# Fitting a helical minibinder to a YtxH domain-containing protein

A lone phenylalanine stands out in this site: the only aromatic residue in a long stretch rich in lysine, glutamate and aspartate. It belongs to our target, a YtxH domain-containing protein from Phocaeicola.

Here is the target: MKRQLFTVLVCMTVFAVASCGEKKGKDKFEERIEKAKESVEDVVDDAKDQIEDKADEVGETLDKAKSKIEKAKKKLDEANRD

And here is the starting binder, 73 residues in three helices: SPEVEKFAEEVFEKGANSDDEFVTIVAGVATHILIIAASLLEEAKEVGVPEEVIEDLEEALEDAMELGEIVLN

In silico complex, binder last:
């Protein structure tokens, strides 16, 4: 992965935030957190593939961050299931 | 979250100025998660989601800050 991929990844982050910032309400937040979960999953999986076995510690921290967003989404889904 | 945004900028700059592929990759993903988690937290508080959702997002932010510290140190 080169500096071009780094720049693209950060630019994608800015666009994702800008695209979702106009919508309000609990239903719209549920869509936004789902999109964020998917984006984080993609970048974490890609980063883990590229770092391979260089630092298992970093891989574990990446997995923790991904898992926390997944749990937040799951808890929001459970709260919305009346 | 000016403090988180400033930290994310530092992590971004580390990745942008590094010739180390590992640093570049980790800084990129850390920056990505930092910005997304901070944005989600701000919106979550605005719309009034359950506190346990906010707690999980705060923990995700803390993990992303740990990633950023790894590349800054």

Nothing here comes from experiment; every structure and every effect on binding is a computed prediction.

That phenylalanine is target F29, and the end of the binder's helix 2 gathers around it. The rest of helix 2 runs along the target's valines, alanines and isoleucines, helix 3 follows its lysine-rich C-terminal stretch, and helix 1 meets its N-terminal helix. In each round we change binder residues in the best design so far, which we call the template, and compare the result with it.

## Helix 1 and the middle of helix 2

Round 1 is E5A, which is predicted to be tolerated. Neither the glutamate nor the alanine makes steady contact with the target from this spot on helix 1, so the lost charge seems to matter little. We keep the starting template.

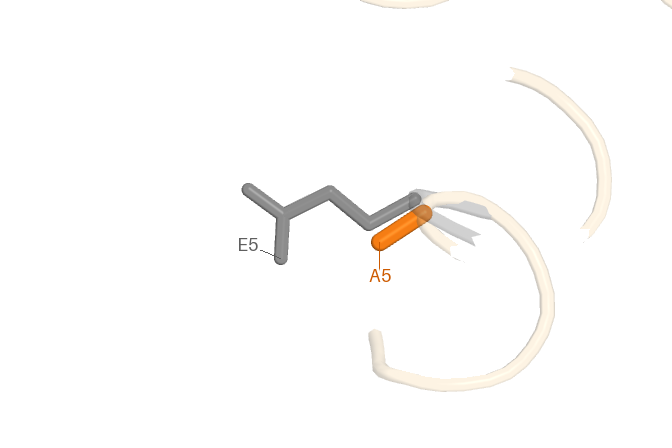
Binder change E5A, with no target residue near enough to draw; in close-ups the old side chain is gray, the new one orange and target residues blue. Here and below, any dashes link polar atoms that lie close in one sampled model; only those that persist from model to model count as bonds in the text.

Round 2, V29F, gives a far poorer predicted binder. The binder's V29 sits midway along helix 2, against target V43, V44, A47 and L62. With phenylalanine there, the model finds no convincing way to dock the binder. The likely reason is that a rigid ring cannot fit among those side chains.

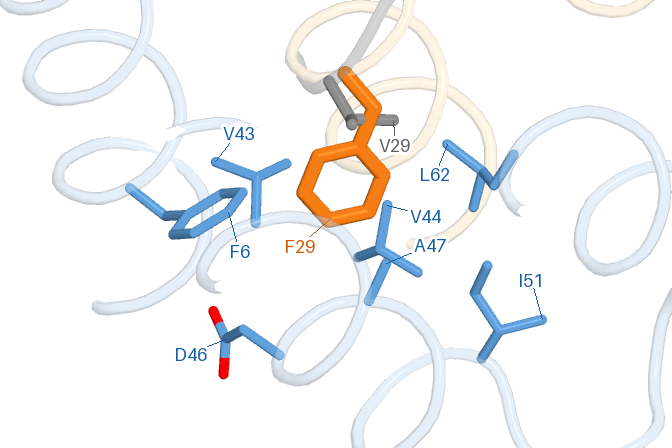
V29F amid target V43, V44, A47, I51 and L62.

In round 3 we try V29A, and predicted binding is far stronger. Alanine gives up the valine's close packing and only grazes target V43, A47 and L62. How can less contact help? Valine may already crowd this spot, and alanine also suits a helix better than a β-branched residue does. V29A becomes the template.

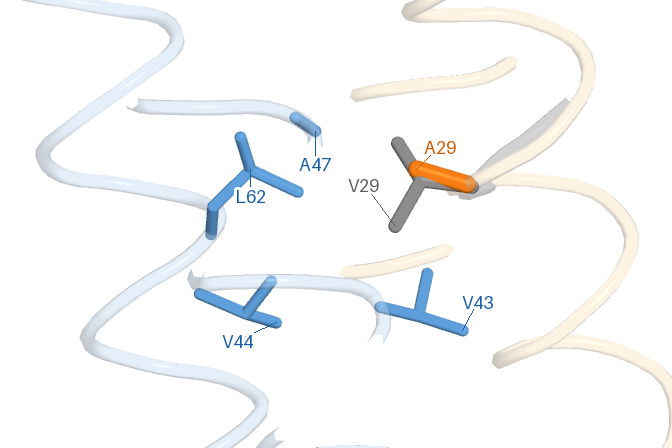
V29A beside target V43, V44, A47 and L62.

Round 4 brings I33M, one turn along, and the predicted effect is strongly negative. Isoleucine rests on target V40 and A65; methionine keeps A65 but leaves V40 for V44 and L62. Elsewhere, binder I36 loses target V40, binder E43 stops packing against R32, and binder I70 picks up E57. Perhaps the longer chain pushes into the space that A29 has just freed.

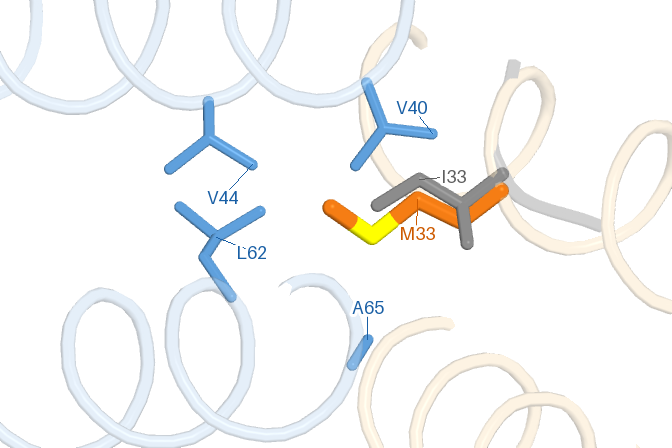
I33M with target V40, V44, L62 and A65.

With V26T+S39M, in round 5, the design is less likely to bind, by the model. Binder V26 lies against target V58, whereas threonine only brushes I51 and V58. Binder S39 hardly reaches target A18 in this template, while methionine settles on V17 and A18, and binder H32 gains target V40. A hydroxyl in the greasy patch at 26 could be the cost, but we cannot separate the two changes.

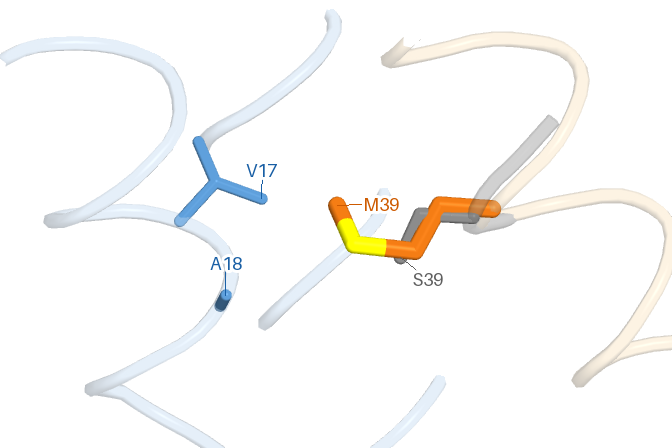
S39M near target V17 and A18.

## Helix 3 and the rim of the interface

Round 6 pairs D56E+L57K, and predicted binding is much weaker. In the template, binder D56 touches target A72 and forms a salt bridge with K75, while binder L57 rests on A72. The variant has no reliable docked structure. Glutamate preserves the negative charge, but lysine puts a positive charge on a hydrophobic contact among target lysines, which makes it the likelier suspect.

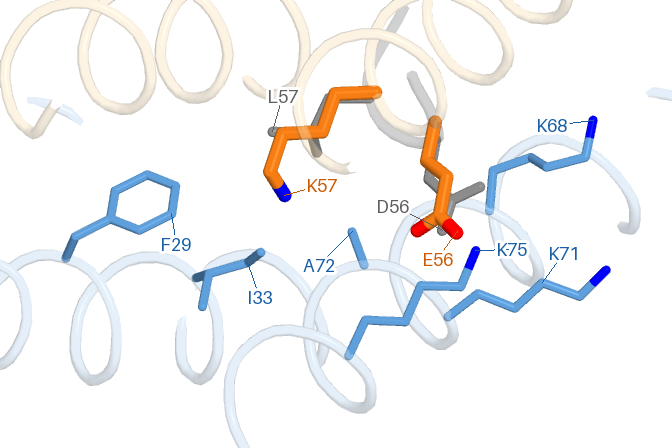
D56E+L57K laid onto the earlier design's pose, with target F29, I33, K68, K71, A72 and K75.

Round 7, E21I+L57K, is predicted to be very damaging. Again the model cannot place the binder with confidence. Isoleucine cannot make the salt bridge that binder E21, early in helix 2, forms with target R3, and the leucine against target A72 is gone once more. Either could hurt, though L57K is the common thread.

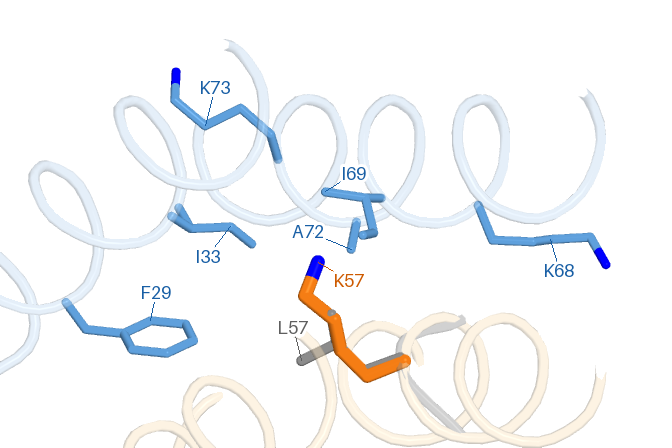
L57K laid onto the earlier design's pose, with target F29, I33, I69, A72 and K73.

For F12Y, round 8, the predicted effect is neutral. The helix 1 phenylalanine lies on target T7, V8 and C11 in this template, and tyrosine lies on F6 and V10, as the phenylalanine did at the start. That shifting suggests a loosely defined contact that accepts either ring. The template stays.

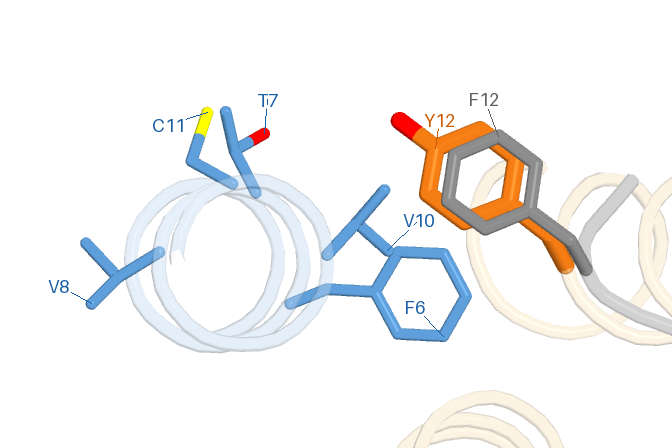
F12Y alongside target F6, T7, V8, V10 and C11.

Round 9 reverses a charge with E66R, and predicted binding is about the same. Both side chains lean on target T61 from helix 3. Arginine also comes near the like charge of target K64, and binder V53 loses target A72. This edge is probably exposed enough for water to soften the repulsion. We do not adopt it.

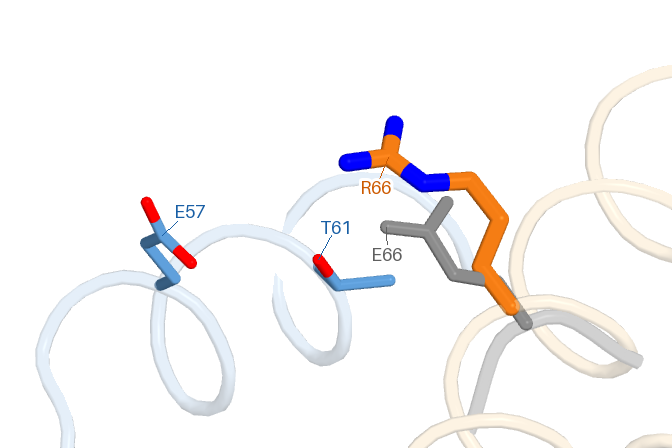
E66R next to target E57 and T61.

In round 10, S18A+E46L is about as likely to bind as the template, by the model. Binder S18, in a loop, has a backbone hydrogen bond with target Q4, and binder E46, late in helix 2, has a salt bridge with K24. Neither replacement holds a steady contact, and binder L67 loses target V58. These outlying polar links appear dispensable, and the template is unchanged.

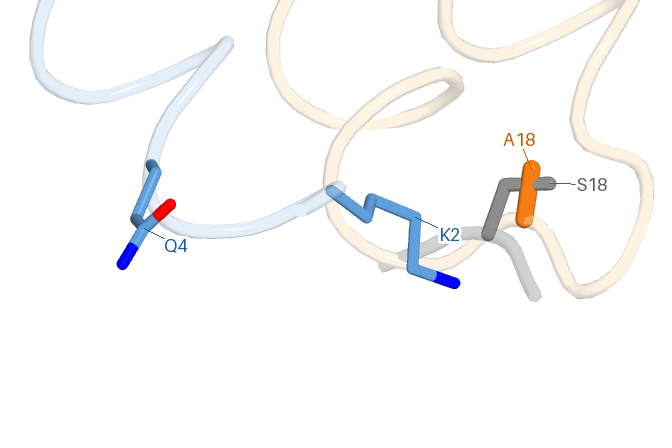
S18A near target K2 and Q4.

E46M+A60M, round 11, is a better predicted binder. Binder A60 touches only target I69, while methionine spreads across A65, K68 and I69. M46 gives up the K24 salt bridge and finds no steady partner; binder E43 and V53 also lose their packing on target R32 and A72, respectively. A flexible hydrophobic chain filling space at 60 is the plausible source of the gain, although neither change is tested alone. Both join V29A in the template.

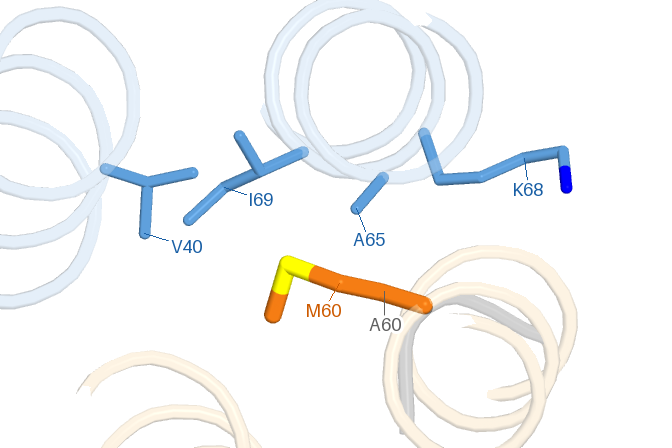
A60M with target V40, A65, K68 and I69.

Round 12 is L57K+L67I, and the design is far less likely to bind, by the model. Binder L57 normally meets target A72, and binder L67 covers V58, T61 and L62; the variant yields no trustworthy complex. Isoleucine's branch near the backbone might fit poorly at 67, but every pairing with L57K has collapsed this way, so we learn little about L67I itself.

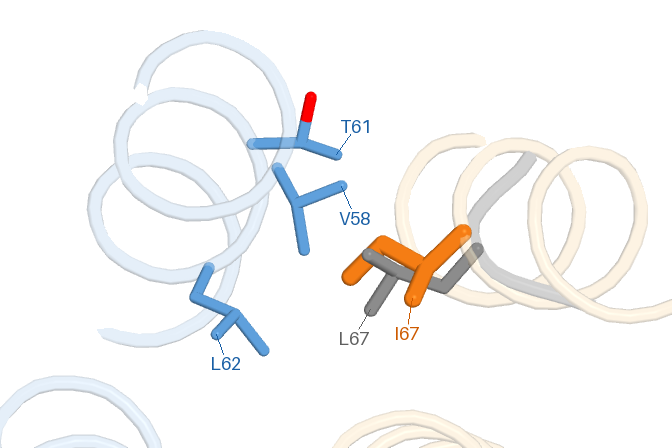
L67I beside target V58, T61 and L62.

## The charged patches and the target's N-terminal helix

Round 13, S39D+E43V, leaves predicted binding essentially level. At binder position 39, a hydrogen bond to target R32 becomes a salt bridge. At 43, valine loses the salt bridges to target K28 and R32 but packs against F29 and R32, and binder E66 gains a hydrogen bond to target T61. Moving the negative charge one turn may simply be an even trade. We keep the template.

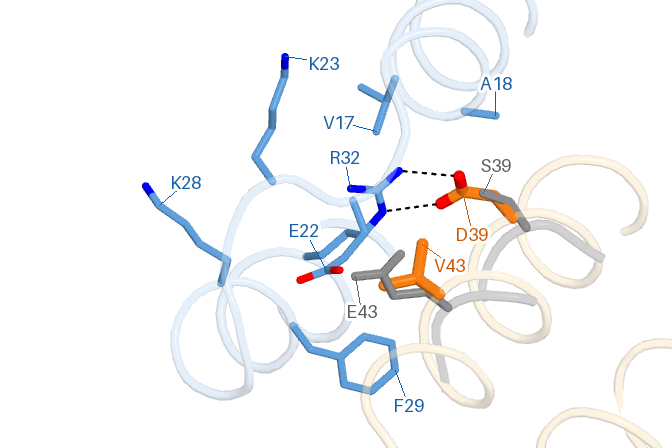
S39D+E43V with target V17, K28, F29 and R32.

Round 14 takes D56E alone, and it is predicted to be tolerated. Glutamate keeps the salt bridge with target K75 and the packing on A72 and K75, adds K71, and loses a hydrogen bond to the A72 backbone. Either acid seems to serve, which points further to L57K as the trouble in round 6. The template retains aspartate.

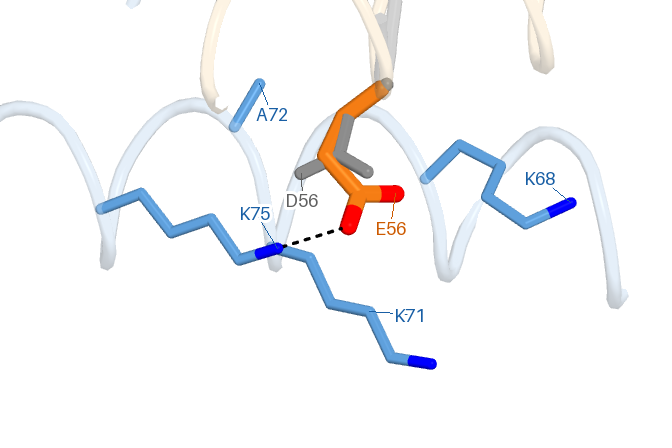
D56E among target K68, K71, A72 and K75.

With A16Y+T31S, round 15, the predicted effect is negligible. Binder A16 touches target R3, whereas tyrosine lies against L5 and has a backbone hydrogen bond with K2. Binder position 31 makes only a glancing contact, with target V10 before and V8 after. Binder F12, H32 and I35 pick up target L5, V8 and M12, respectively, so the target's N-terminal helix seems to resettle without benefit. Neither change is kept.

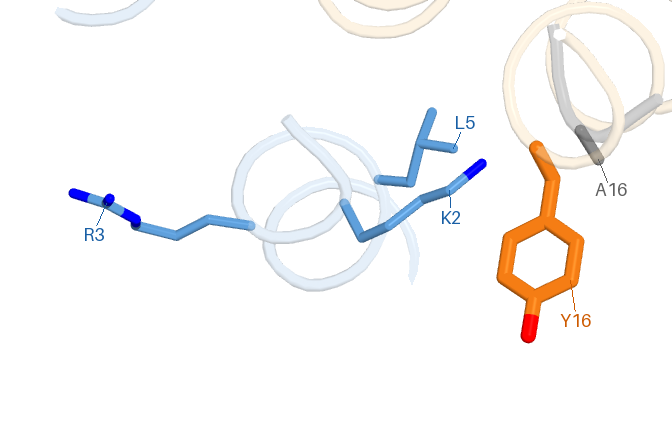
A16Y near target K2, R3 and L5.

Round 16, A16L+E52S, is neither a better nor a poorer predicted binder. Leucine loses the contact with target R3, and serine, early in helix 3, scarcely reaches the target K75 that glutamate leans on. Both contacts look peripheral, and the template stands.

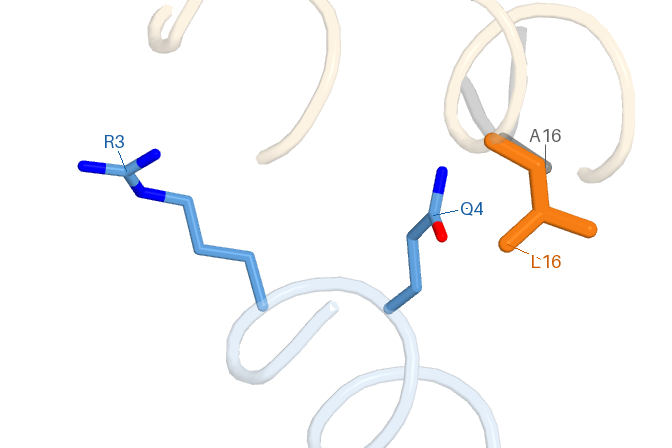
A16L beside target R3 and Q4.

In round 17 we make I36L, and predicted binding hardly moves. The isoleucine packs against target T13 and V40, while leucine turns to target A36; binder E66 again gains a hydrogen bond to T61. One hydrophobic contact apparently substitutes for another, and we stay with isoleucine.

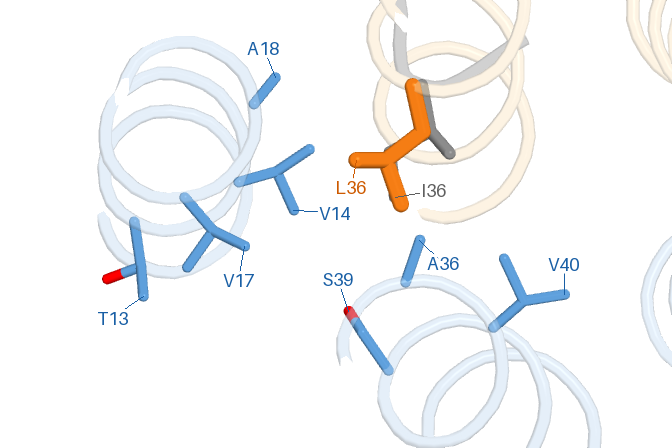
I36L with target T13, A36, S39 and V40.

Round 18 combines I35V+E43Q, a pair predicted to be tolerated. Binder I35 just skims target V10 and V14, and valine rests on V14. Glutamine at 43 trades the salt bridges with target K28 and R32 for a hydrogen bond and packing with R32, while binder L40 loses that arginine. As in round 13, position 43 keeps its contact with target F29, which may matter more than its charge. The template is unchanged.

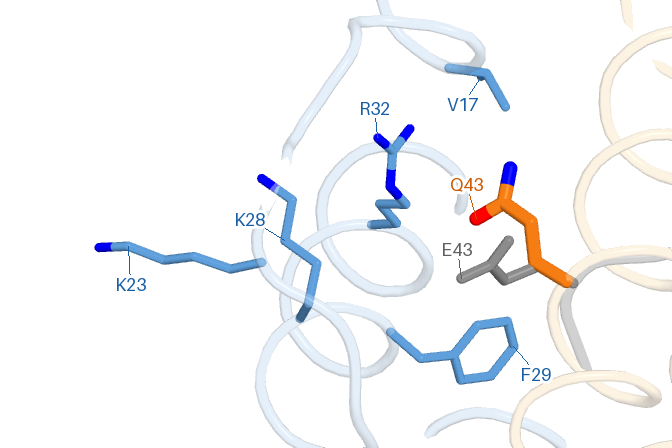
E43Q facing target K28, F29 and R32.

For A44G, round 19, the predicted effect is again neutral. Alanine's methyl group sits against target F29, and glycine is left with only a faint contact, while binder E43 regains packing on R32. Glycine usually weakens a helix, but neighbouring residues may cover the ring well enough to hide the loss. We keep alanine.

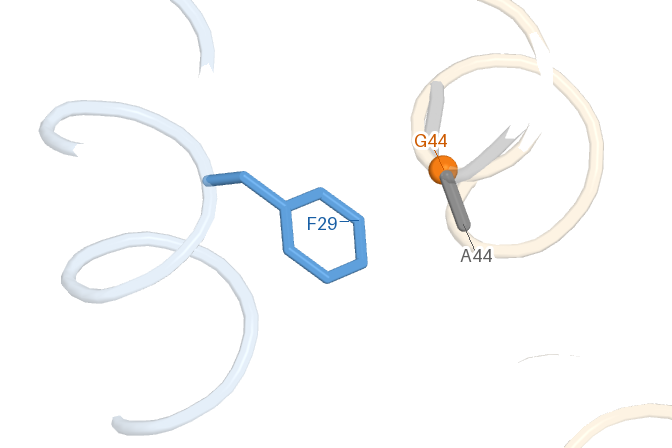
A44G beside target F29, with the old binder laid onto the new pose.

## What this target wants

The best design overall is the template from round 11, carrying V29A+E46M+A60M. It is a far better predicted binder than the starting design, and its interface is modelled with confidence.

Its sequence is: SPEVEKFAEEVFEKGANSDDEFVTIVAGAATHILIIAASLLEEAKMVGVPEEVIEDLEEMLEDAMELGEIVLN

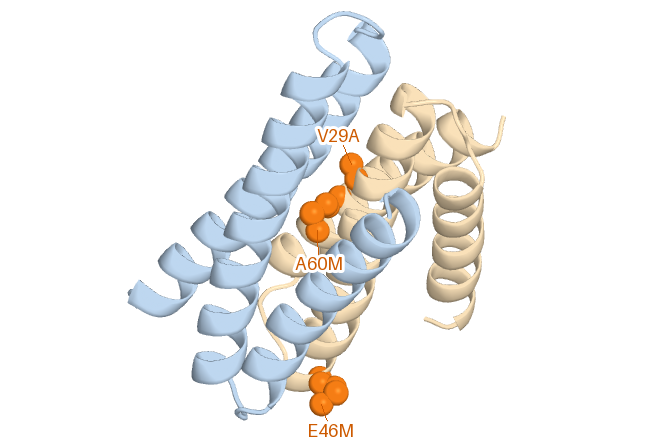
The whole final complex, with the target pale blue, the binder pale orange and side chains that differ from the start as orange spheres.

The predictions favor a long hydrophobic face with carefully sized side chains. The clearest preference is for something small at binder position 29, opposite target V43, A47 and L62: alanine does far better than valine, and phenylalanine far worse. At 33 they favor isoleucine over methionine. At 60 there appears to be room for methionine across target A65, K68 and I69, though that gain comes together with E46M.

In the modelled complex, binder L40, E43, A44 and V49 surround target F29. Binder F22, I25, V26, L67 and I70 cover the stretch from target A47 to L62, and binder H32 hydrogen-bonds to target T13 and S39. Acids at binder 56, 59 and 63 pair with target K75 and K68, and a polar group at 39 meets R32. Several of these positions are never varied, so their roles rest on the structure alone.

The predictions leave latitude at binder positions 5, 12, 16, 36, 43, 44 and 66, and accept either acid at 56. They argue against extra bulk at 29, methionine at 33 and, on evidence from paired changes, lysine in place of the leucine at 57 and possibly a polar residue at 26.